# Designing a minibinder for a bacterial polyketide cyclase

The target is a bacterial polyketide cyclase.

Target sequence: MTGNGNEVQLEITRIVKAPLELVYSVWTQPEHLAAWWGPTGMELTVKALDVRPGGLFHYGMKSPEGFEMFGRFSYREVEAPTKLVYVTSFADSEGNIIRAPFSPVFPLEIITELTMTEEDGHTIITMKGGPINATEEEIQFYASMKGSMEQGFGGTFKQLDDYLAKLTA

Starting binder sequence: QKTKRERLEEILEEDPTYGGPYFYPLVKLLENNIITEEMLKEFIKMSPEEKMKFISRGMQKFYEAYKREKEEENQ

Computed backbone of the complex, before any changes:
């Protein structure tokens, strides 16, 4: 199991209108990730991408006004084309883990299991995960933010849908 | 009939911070009455550093209120 047995997990399931191999590629190639990953309205820059166990995805997010912040995935499992397991964190420009800029009690590390299955030429994506190595206070705070995080991923997944539609047109 | 999220989107649509690291926390703060629409109008005038400090203080207040409610529910 990817977590420390925590009681709080976020699970999102989404059907995307694209074949499995394409969907996997847009999650694992830097030119694709730069086009759709991240919060709505942020310019995304891929600083590093190494999709293998122990590898790092390090990225910058820049607002229109020029404010910049960074994030990272640390990959734990990579089973192409159906599964990625990675730990997400906010990062500094050097790729070191930092606390979230908006909260001193947001967990430092969130483990995510991303799975992909194909049905009738479409891909079903499931993201499931939650905090690891977190204090009880951090777990409670994460639980309080669950709905808002689901809403935020809705915007990111809309960007994915739009990008995939462009690639398959 | 607009939701607080929709109202936030309208207020922020003409601000370059829309969709950035501020949107998600601001939705949470507005939904929980930690901030008001009037405060958002002042927020959009702030520097990026001031905006992040405003968000951080608001999120701390939200968390403190959330903790009090959970303790009361468990008593």
């Amino acid at each position: 199991m990817t977590g420390n047995g925590n009681e709080v997990q976020l699970e999102i399931t989404r059907i995307v209108k694209a074949p499995l191999e394409l969907v996997y590629s847009v999650w694992t190639q830097p030119e694709h990730l730069a086009a759709w990953w991240g919060p709505t309205g942020m310019e995304l820059t891929v600083k590093a991408l190494d999709v293998r166990p122990g590898g790092l995805f390090h990225y910058g997010m820049k607002s229109p006004e020029g404010f910049e912040m960074f994030g990272r995935f640390s990959y734990r499992e990579v089973e192409a084309p159906t599964k990625l397991v990675y730990v997400t964190s906010f990062a500094d420009s050097e790729g070191n883990i930092i606390r979230a800029p908006f909260s001193p009690v947001f967990p430092l590390e969130i483990i995510t299991e991303l799975t992909m299955t194909e049905e009738d030429g479409h891909t079903i994506i499931t993201m499931k995960g939650g905090p690891i190595n977190a204090t009880e206070e951090e777990i409670q705070f994460y639980a309080s933010m669950k709905g808002s995080m689901e809403q935020g991923f809705g915007g990111t997944f809309k960007q994915l849908d739009d990008y995939l539609a462009k690639l398959t047109a | 009939q607009k939701t607080k999220r929709e109202r936030l989107e309208e207020i922020l649509e003409e601000d370059p911070t829309y969709g950035g690291p501020y949107f998600y926390p601001l939705v949470k703060l507005l939904e929980n009455n930690i901030i008001t629409e009037e405060m958002l109008k002042e927020f959009i005038k702030m520097s990026p550093e001031e905006k992040m400090k405003f968000i951080s203080r608001g999120m701390q207040k939200f968390y403190e209120a959330y903790k009090r409610e959970k303790e009361e529910e468990n008593q």

All structures and outcomes here come from computer prediction, and none is measured in an experiment.

## Helix 4 and loop position 15

Problem: Can the Lys51Ile+Ile55Asn+Phe62Gly mutant out-bind the starting design, our first reference?

Solution: No, it is predicted to fall short. All three replacements lie in the binder's helix 4. Neither design docks reliably, so contacts cannot explain the decline.

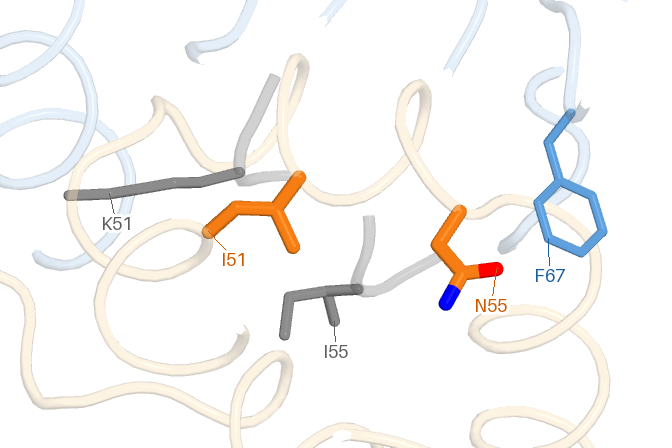
Lys51Ile and Ile55Asn near target Phe67, with the old binder laid onto the new pose (old side chains gray, new ones orange, target residues blue). In every panel, a dashed line is a polar contact in that particular model; the text goes by what most predictions agree on, which may be fewer bonds.

Problem: Is Tyr63Glu+Tyr66Gln a poorer binder than the reference?

Solution: Yes, it is modelled as poorer. Two aromatic side chains on helix 4 give way to flexible polar ones, but without a trustworthy pose the cause is unclear.

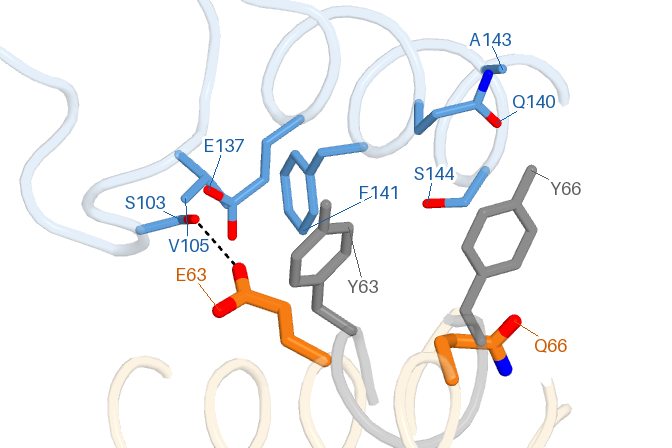
Tyr63Glu+Tyr66Gln near target Val105, Glu137, Phe141 and Ser144.

Problem: Is Asp15His expected to increase affinity?

Solution: No, essentially no change is expected. Removing this loop's negative charge leaves the binder's placement uncertain, and the starting design remains the reference.

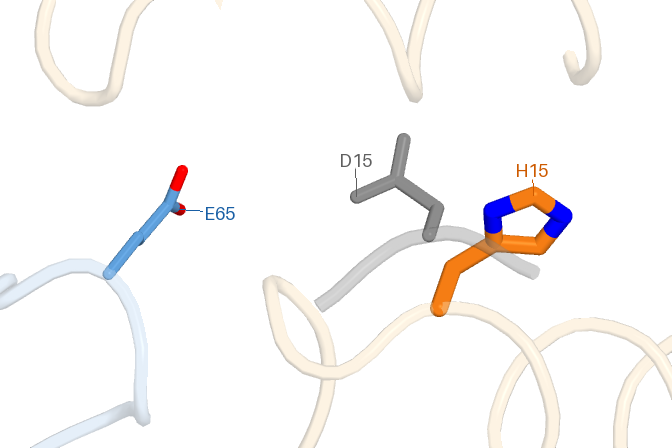
Asp15His beside target Glu65.

Problem: If you try Tyr63Phe, what outcome do you anticipate?

Solution: A large predicted improvement, and this mutant becomes the reference. The binder now takes a well-defined pose, with Phe63 of helix 4 against target Val105, Glu137, Gln140 and Phe141. Only a hydroxyl is removed, which suggests that burying a polar group beside the target's valine and phenylalanine is costly.

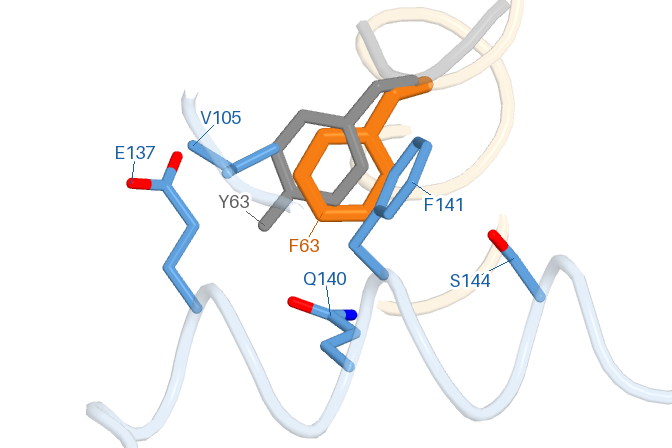
Tyr63Phe among target Val105, Glu137, Gln140 and Phe141.

## Along the face of helix 4

Problem: Is Phe62Asp worth pursuing for binding?

Solution: Not for binding, which is computed to be about the same. Binder Phe62 rests on target Ser144, whereas aspartate finds no lasting partner. That contact apparently contributes little.

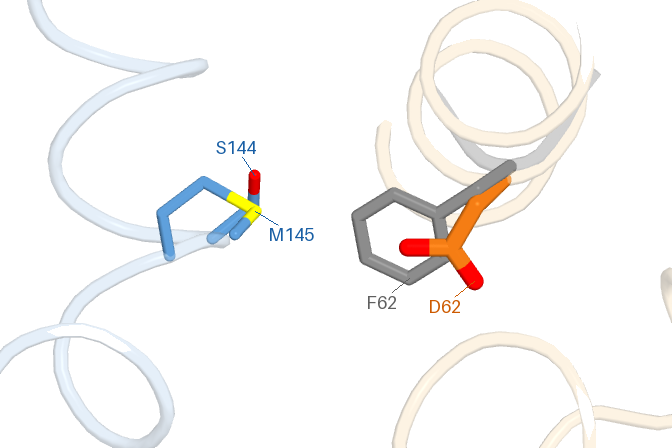
Phe62Asp near target Ser144 and Met145.

Problem: Does Met59Trp+Phe63Ser give better affinity than the reference has?

Solution: No, predicted affinity is far poorer. In the reference, Met59 meets target Met145 and Phe63 covers the patch around target Phe141; the mutant has no reliable pose. Serine may leave that patch bare, or tryptophan may crowd the interface.

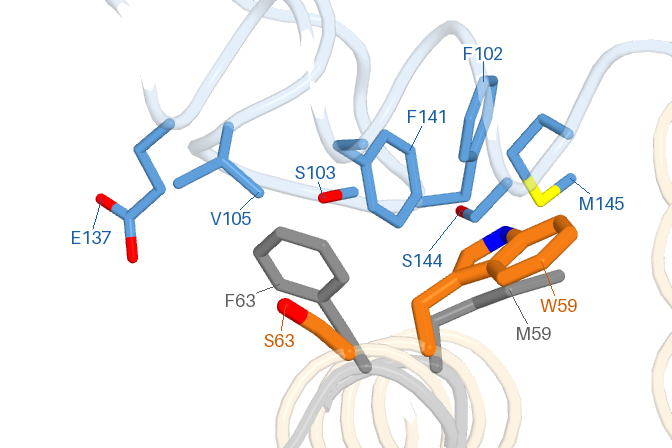
Met59Trp+Phe63Ser laid onto the earlier pose, near target Phe102, Val105, Phe141 and Met145.

Problem: Can Met52Val+Lys70Ala out-bind the reference?

Solution: No, it falls short in the prediction. Binder Met52 reaches target Phe67, Pro101 and Phe102, while the shorter valine misses Phe102. Position 70, further along helix 4, only grazes target Gln140 in either form. Lost reach at 52 is the likelier cause, though it is not tested alone.

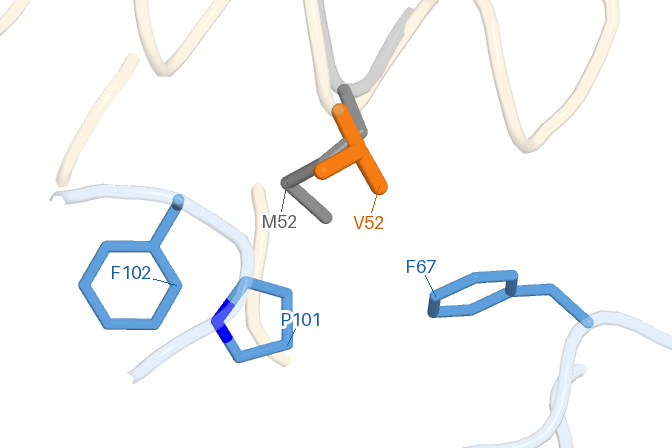
Met52Val against target Phe67, Pro101 and Phe102.

Problem: Is Pro16Val+Phe63Tyr+Lys67Leu a poorer binder than the reference?

Solution: Yes, it is predicted to be far poorer, and its placement becomes uncertain. In the reference, loop residue Pro16 brushes target Pro64 and Glu65, and Lys67 forms a salt bridge with target Glu137. Leucine cannot keep that bridge, and the hydroxyl returns at 63, so both replacements plausibly hurt.

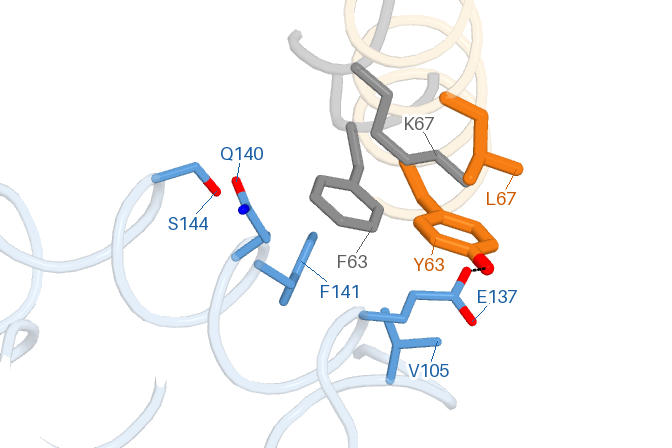
Phe63Tyr and Lys67Leu near target Val105, Glu137, Gln140 and Phe141.

Problem: Is Met59Leu expected to increase affinity?

Solution: Yes, an increase is expected, and Leu59 joins the reference. This helix 4 position keeps its contact with target Met145 and adds target Phe102. Branched leucine seems to fit better between these two hydrophobic side chains.

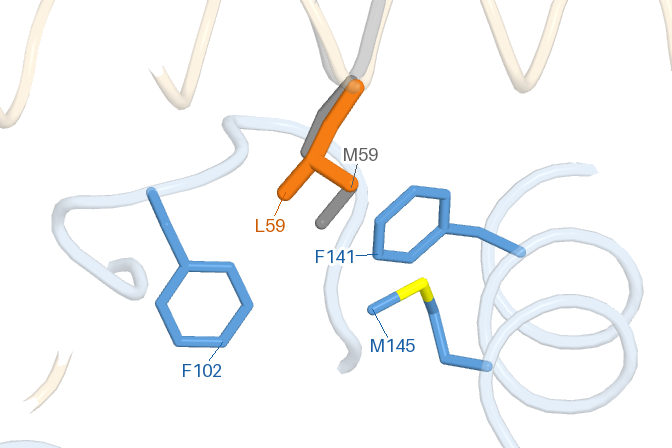
Met59Leu with target Phe102, Phe141 and Met145.

## Helix 2, its preceding loop and helix 4

Problem: What do you anticipate from Tyr22Asn?

Solution: A steep decline in predicted binding. Tyr22, in the binder's helix 2, hydrogen-bonds to target Glu65, whereas asparagine merely skims target Gly152. Binder Pro21 also loses target Met42 and Phe67, and binder Pro48 loses target Glu65. The long aromatic side chain may therefore position this whole region.

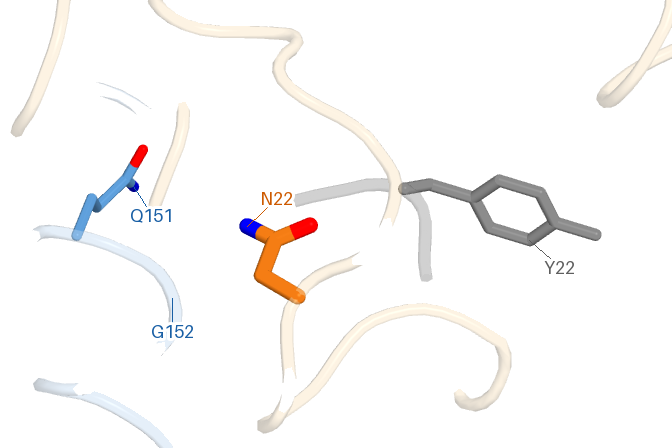
Tyr22Asn near target Gln151 and Gly152, with the old binder laid onto the new pose.

Problem: Is Phe62Tyr worth pursuing for binding?

Solution: No, modelled binding is essentially unchanged, so Phe62 stays in helix 4. Tyrosine keeps the contact with target Ser144, hydrogen-bonds to its backbone and reaches target Met145. The new bond may simply replace one made with water.

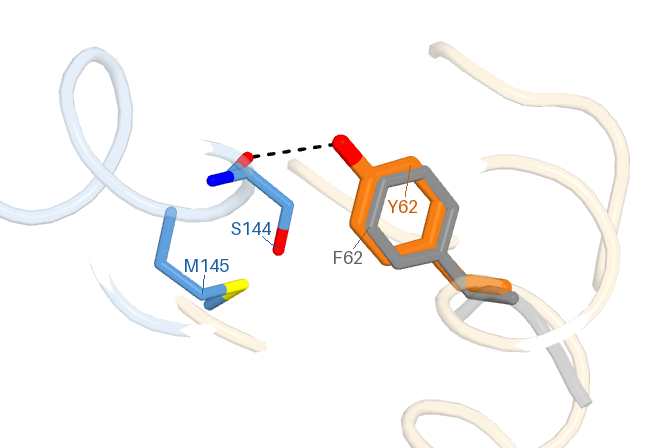
Phe62Tyr beside target Ser144 and Met145.

Problem: Does Gly20Leu+Pro48Lys+Ser56Trp give better affinity than the reference has?

Solution: No, computed affinity is far poorer, with no dependable pose. In the reference, loop residue Gly20 lightly touches target Thr40 and Met42. On helix 4, Pro48 lies against target Glu65 and Phe67, and Ser56 hydrogen-bonds to the backbone of target Phe102. All three replacements add bulk, so crowding is plausible.

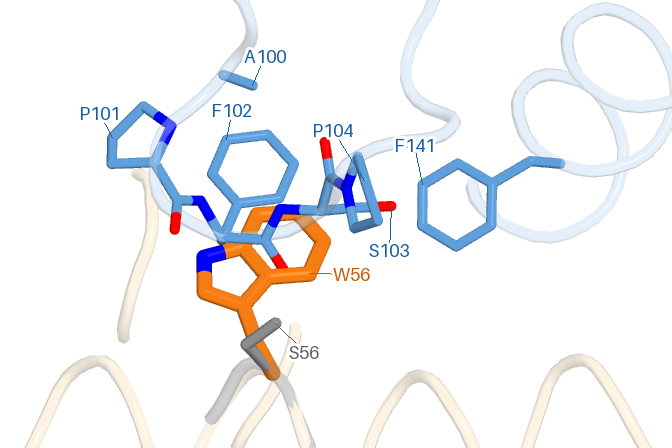
Ser56Trp laid onto the earlier pose, near target Pro101, Phe102, Ser103 and Pro104.

Problem: Can Pro21Ile+Tyr66Arg out-bind the reference?

Solution: No, it is predicted to fall far short. The reference sets loop residue Pro21 against target Met42 and Phe67, and Tyr66 of helix 4 against target Ser144. The mutant cannot be placed reliably, and the effects of an altered loop and an added charge cannot be separated.

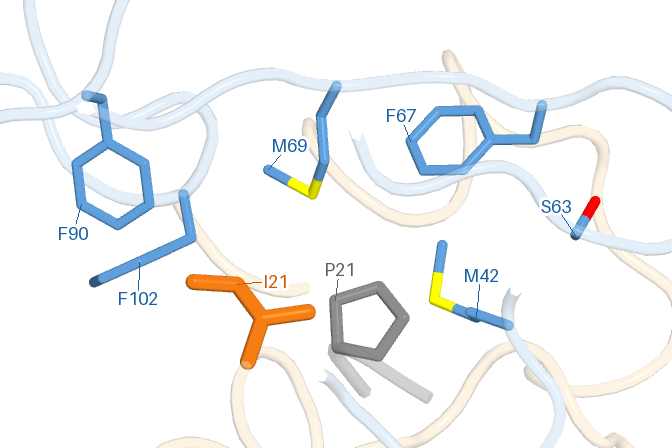
Pro21Ile near target Met42, Phe67, Met69 and Phe90.

Problem: Is Ile55Trp+Phe63His a poorer binder than the reference?

Solution: Yes, it is modelled as far poorer and no longer docks convincingly. Binder Ile55 only just reaches target Phe102, and tryptophan may be too large there. Histidine keeps a ring at 63, but its polar nitrogens probably suit target Val105 and Phe141 poorly.

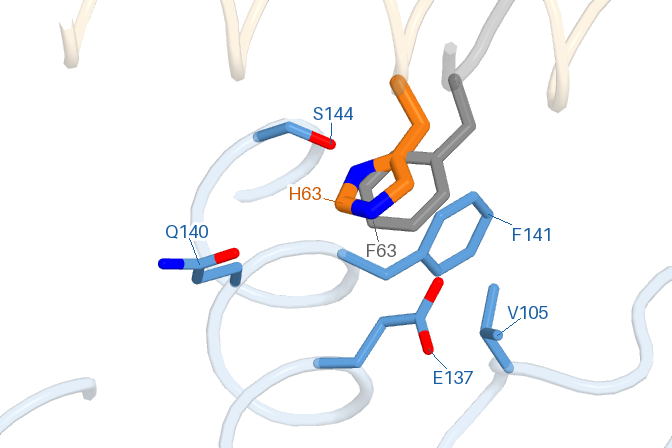
Phe63His near target Val105, Glu137, Gln140 and Phe141.

## The loops and their neighbouring helices

Problem: Is Thr17Gly+Val27Leu expected to increase affinity?

Solution: Yes, an increase is expected, and both replacements enter the reference. The contacts do not explain it. Loop position 17 eases away from target Glu65, binder Asp15 approaches that like charge, and binder Pro21 loses target Phe67. Position 27 in helix 2 has no stable target contact either way. Loop flexibility or internal packing might be responsible.

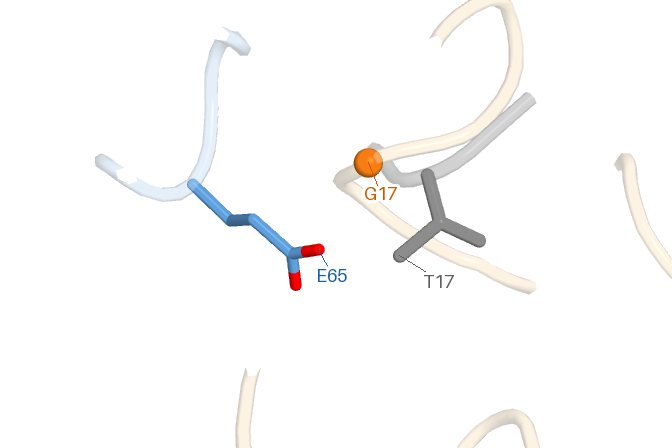
Thr17Gly beside target Glu65.

Problem: If you try Ser47Thr, what outcome do you anticipate?

Solution: Essentially no predicted change, and Ser47 stays. Neither residue at this loop position engages the target consistently, so the extra methyl group presumably has little to act on.

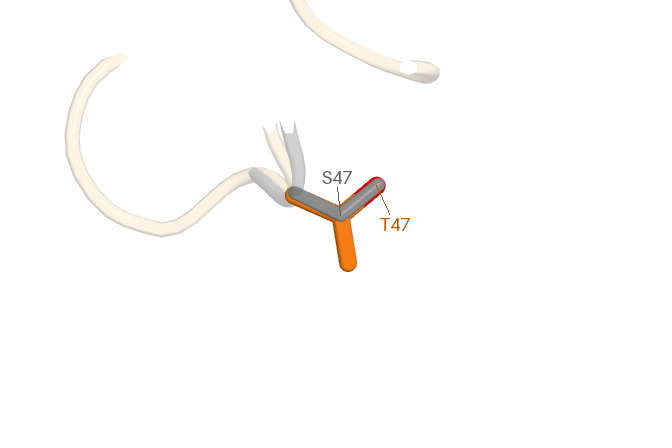
Ser47Thr, with no target residue close enough to draw.

Problem: Is Gly17Phe+Tyr24His+Phe63Leu worth pursuing for binding?

Solution: No, it is predicted to bind far worse. Loop residue Phe17 gains packing against target Ser63 and Glu65, and His24 in helix 2 adds hydrogen bonds to target Gln151. However, Leu63 loses target Val105 and Gln140, and binder Ser56 stops packing against target Phe102. The helix 4 losses may outweigh the additions.

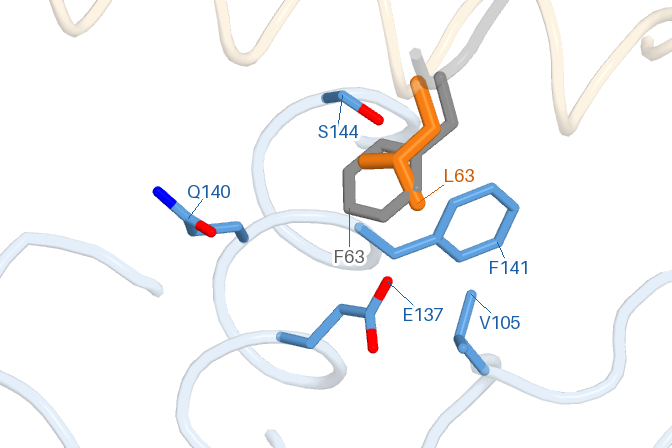
Phe63Leu near target Val105, Glu137, Gln140 and Phe141.

Problem: Does Leu8Gly+Tyr18Lys+Pro21Ile give better affinity than the reference has?

Solution: Yes, predicted affinity is better, and all three are kept. In the loop, Ile21 trades proline's contact with target Met42 for hydrophobic Pro39, Met69 and Phe90. Lys18 reaches target Pro64, where tyrosine has no steady partner. Position 8 in helix 1 stays off the interface.

Elsewhere, binder Arg5 hydrogen-bonds to target Gln151, the binder's Gly17 backbone bonds to target Glu65, and binder Pro25 meets target Met145. Binder Lys28 loses its bond to the backbone of target Ser144. Pro21Ile also occurs in the much poorer mutant with Tyr66Arg, so it cannot take the credit alone.

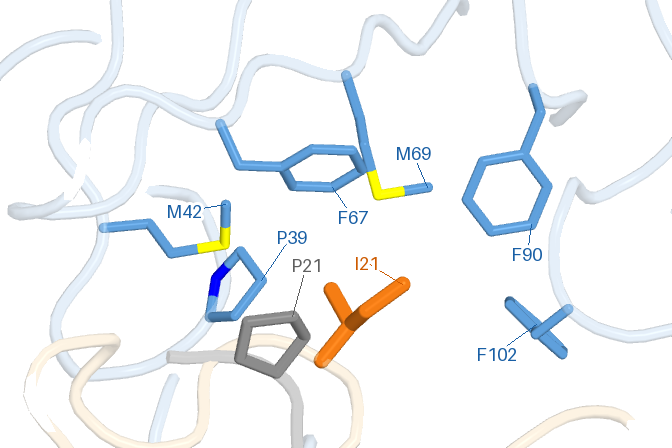
Pro21Ile among target Pro39, Met42, Met69 and Phe90.

## The whole interface

The best design carries Leu8Gly+Thr17Gly+Tyr18Lys+Pro21Ile+Val27Leu+Met59Leu+Tyr63Phe. It has a confidently modelled interface and is predicted to bind far better than the start.

Final binder sequence: QKTKRERGEEILEEDPGKGGIYFYPLLKLLENNIITEEMLKEFIKMSPEEKMKFISRGLQKFFEAYKREKEEENQ

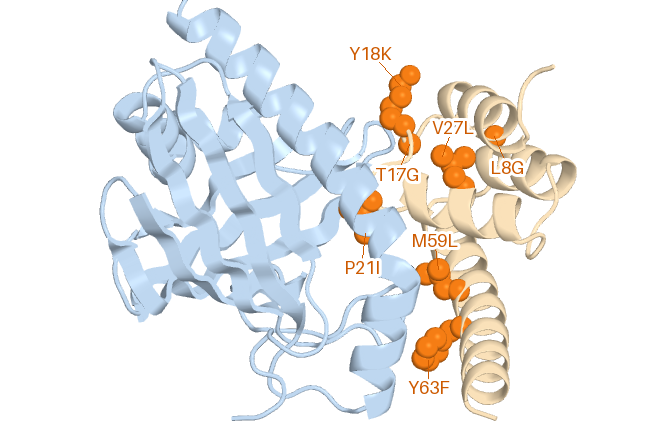
The final complex, with the target pale blue, the binder pale orange and side chains that differ from the start as orange spheres.

The predictions favor a hydrophobic face on helix 4: phenylalanine at 63 for target Val105 and Phe141, leucine at 59 for target Phe102 and Met145, and a long methionine at 52 for target Phe67, Pro101 and Phe102. Single replacements support the first two. Alongside them, the small Ser56 bonds to the target's backbone, and binder Lys51 and Lys67 pair with target Glu65 and Glu137, respectively.

They also favor tyrosine over asparagine at binder position 22, although its hydrogen bond is not among the final contacts. Gly17, Lys18 and Ile21 suit the loop, on evidence from combined replacements only. Position 62 tolerates aspartate or tyrosine, and 47 tolerates threonine.

The predictions argue against polar or smaller side chains at 63, added bulk at 20, 48 and 56, and tryptophan at 55 or 59. Apart from the hydroxyl at 63, these warnings come from mutants with several replacements, so each one's share remains uncertain.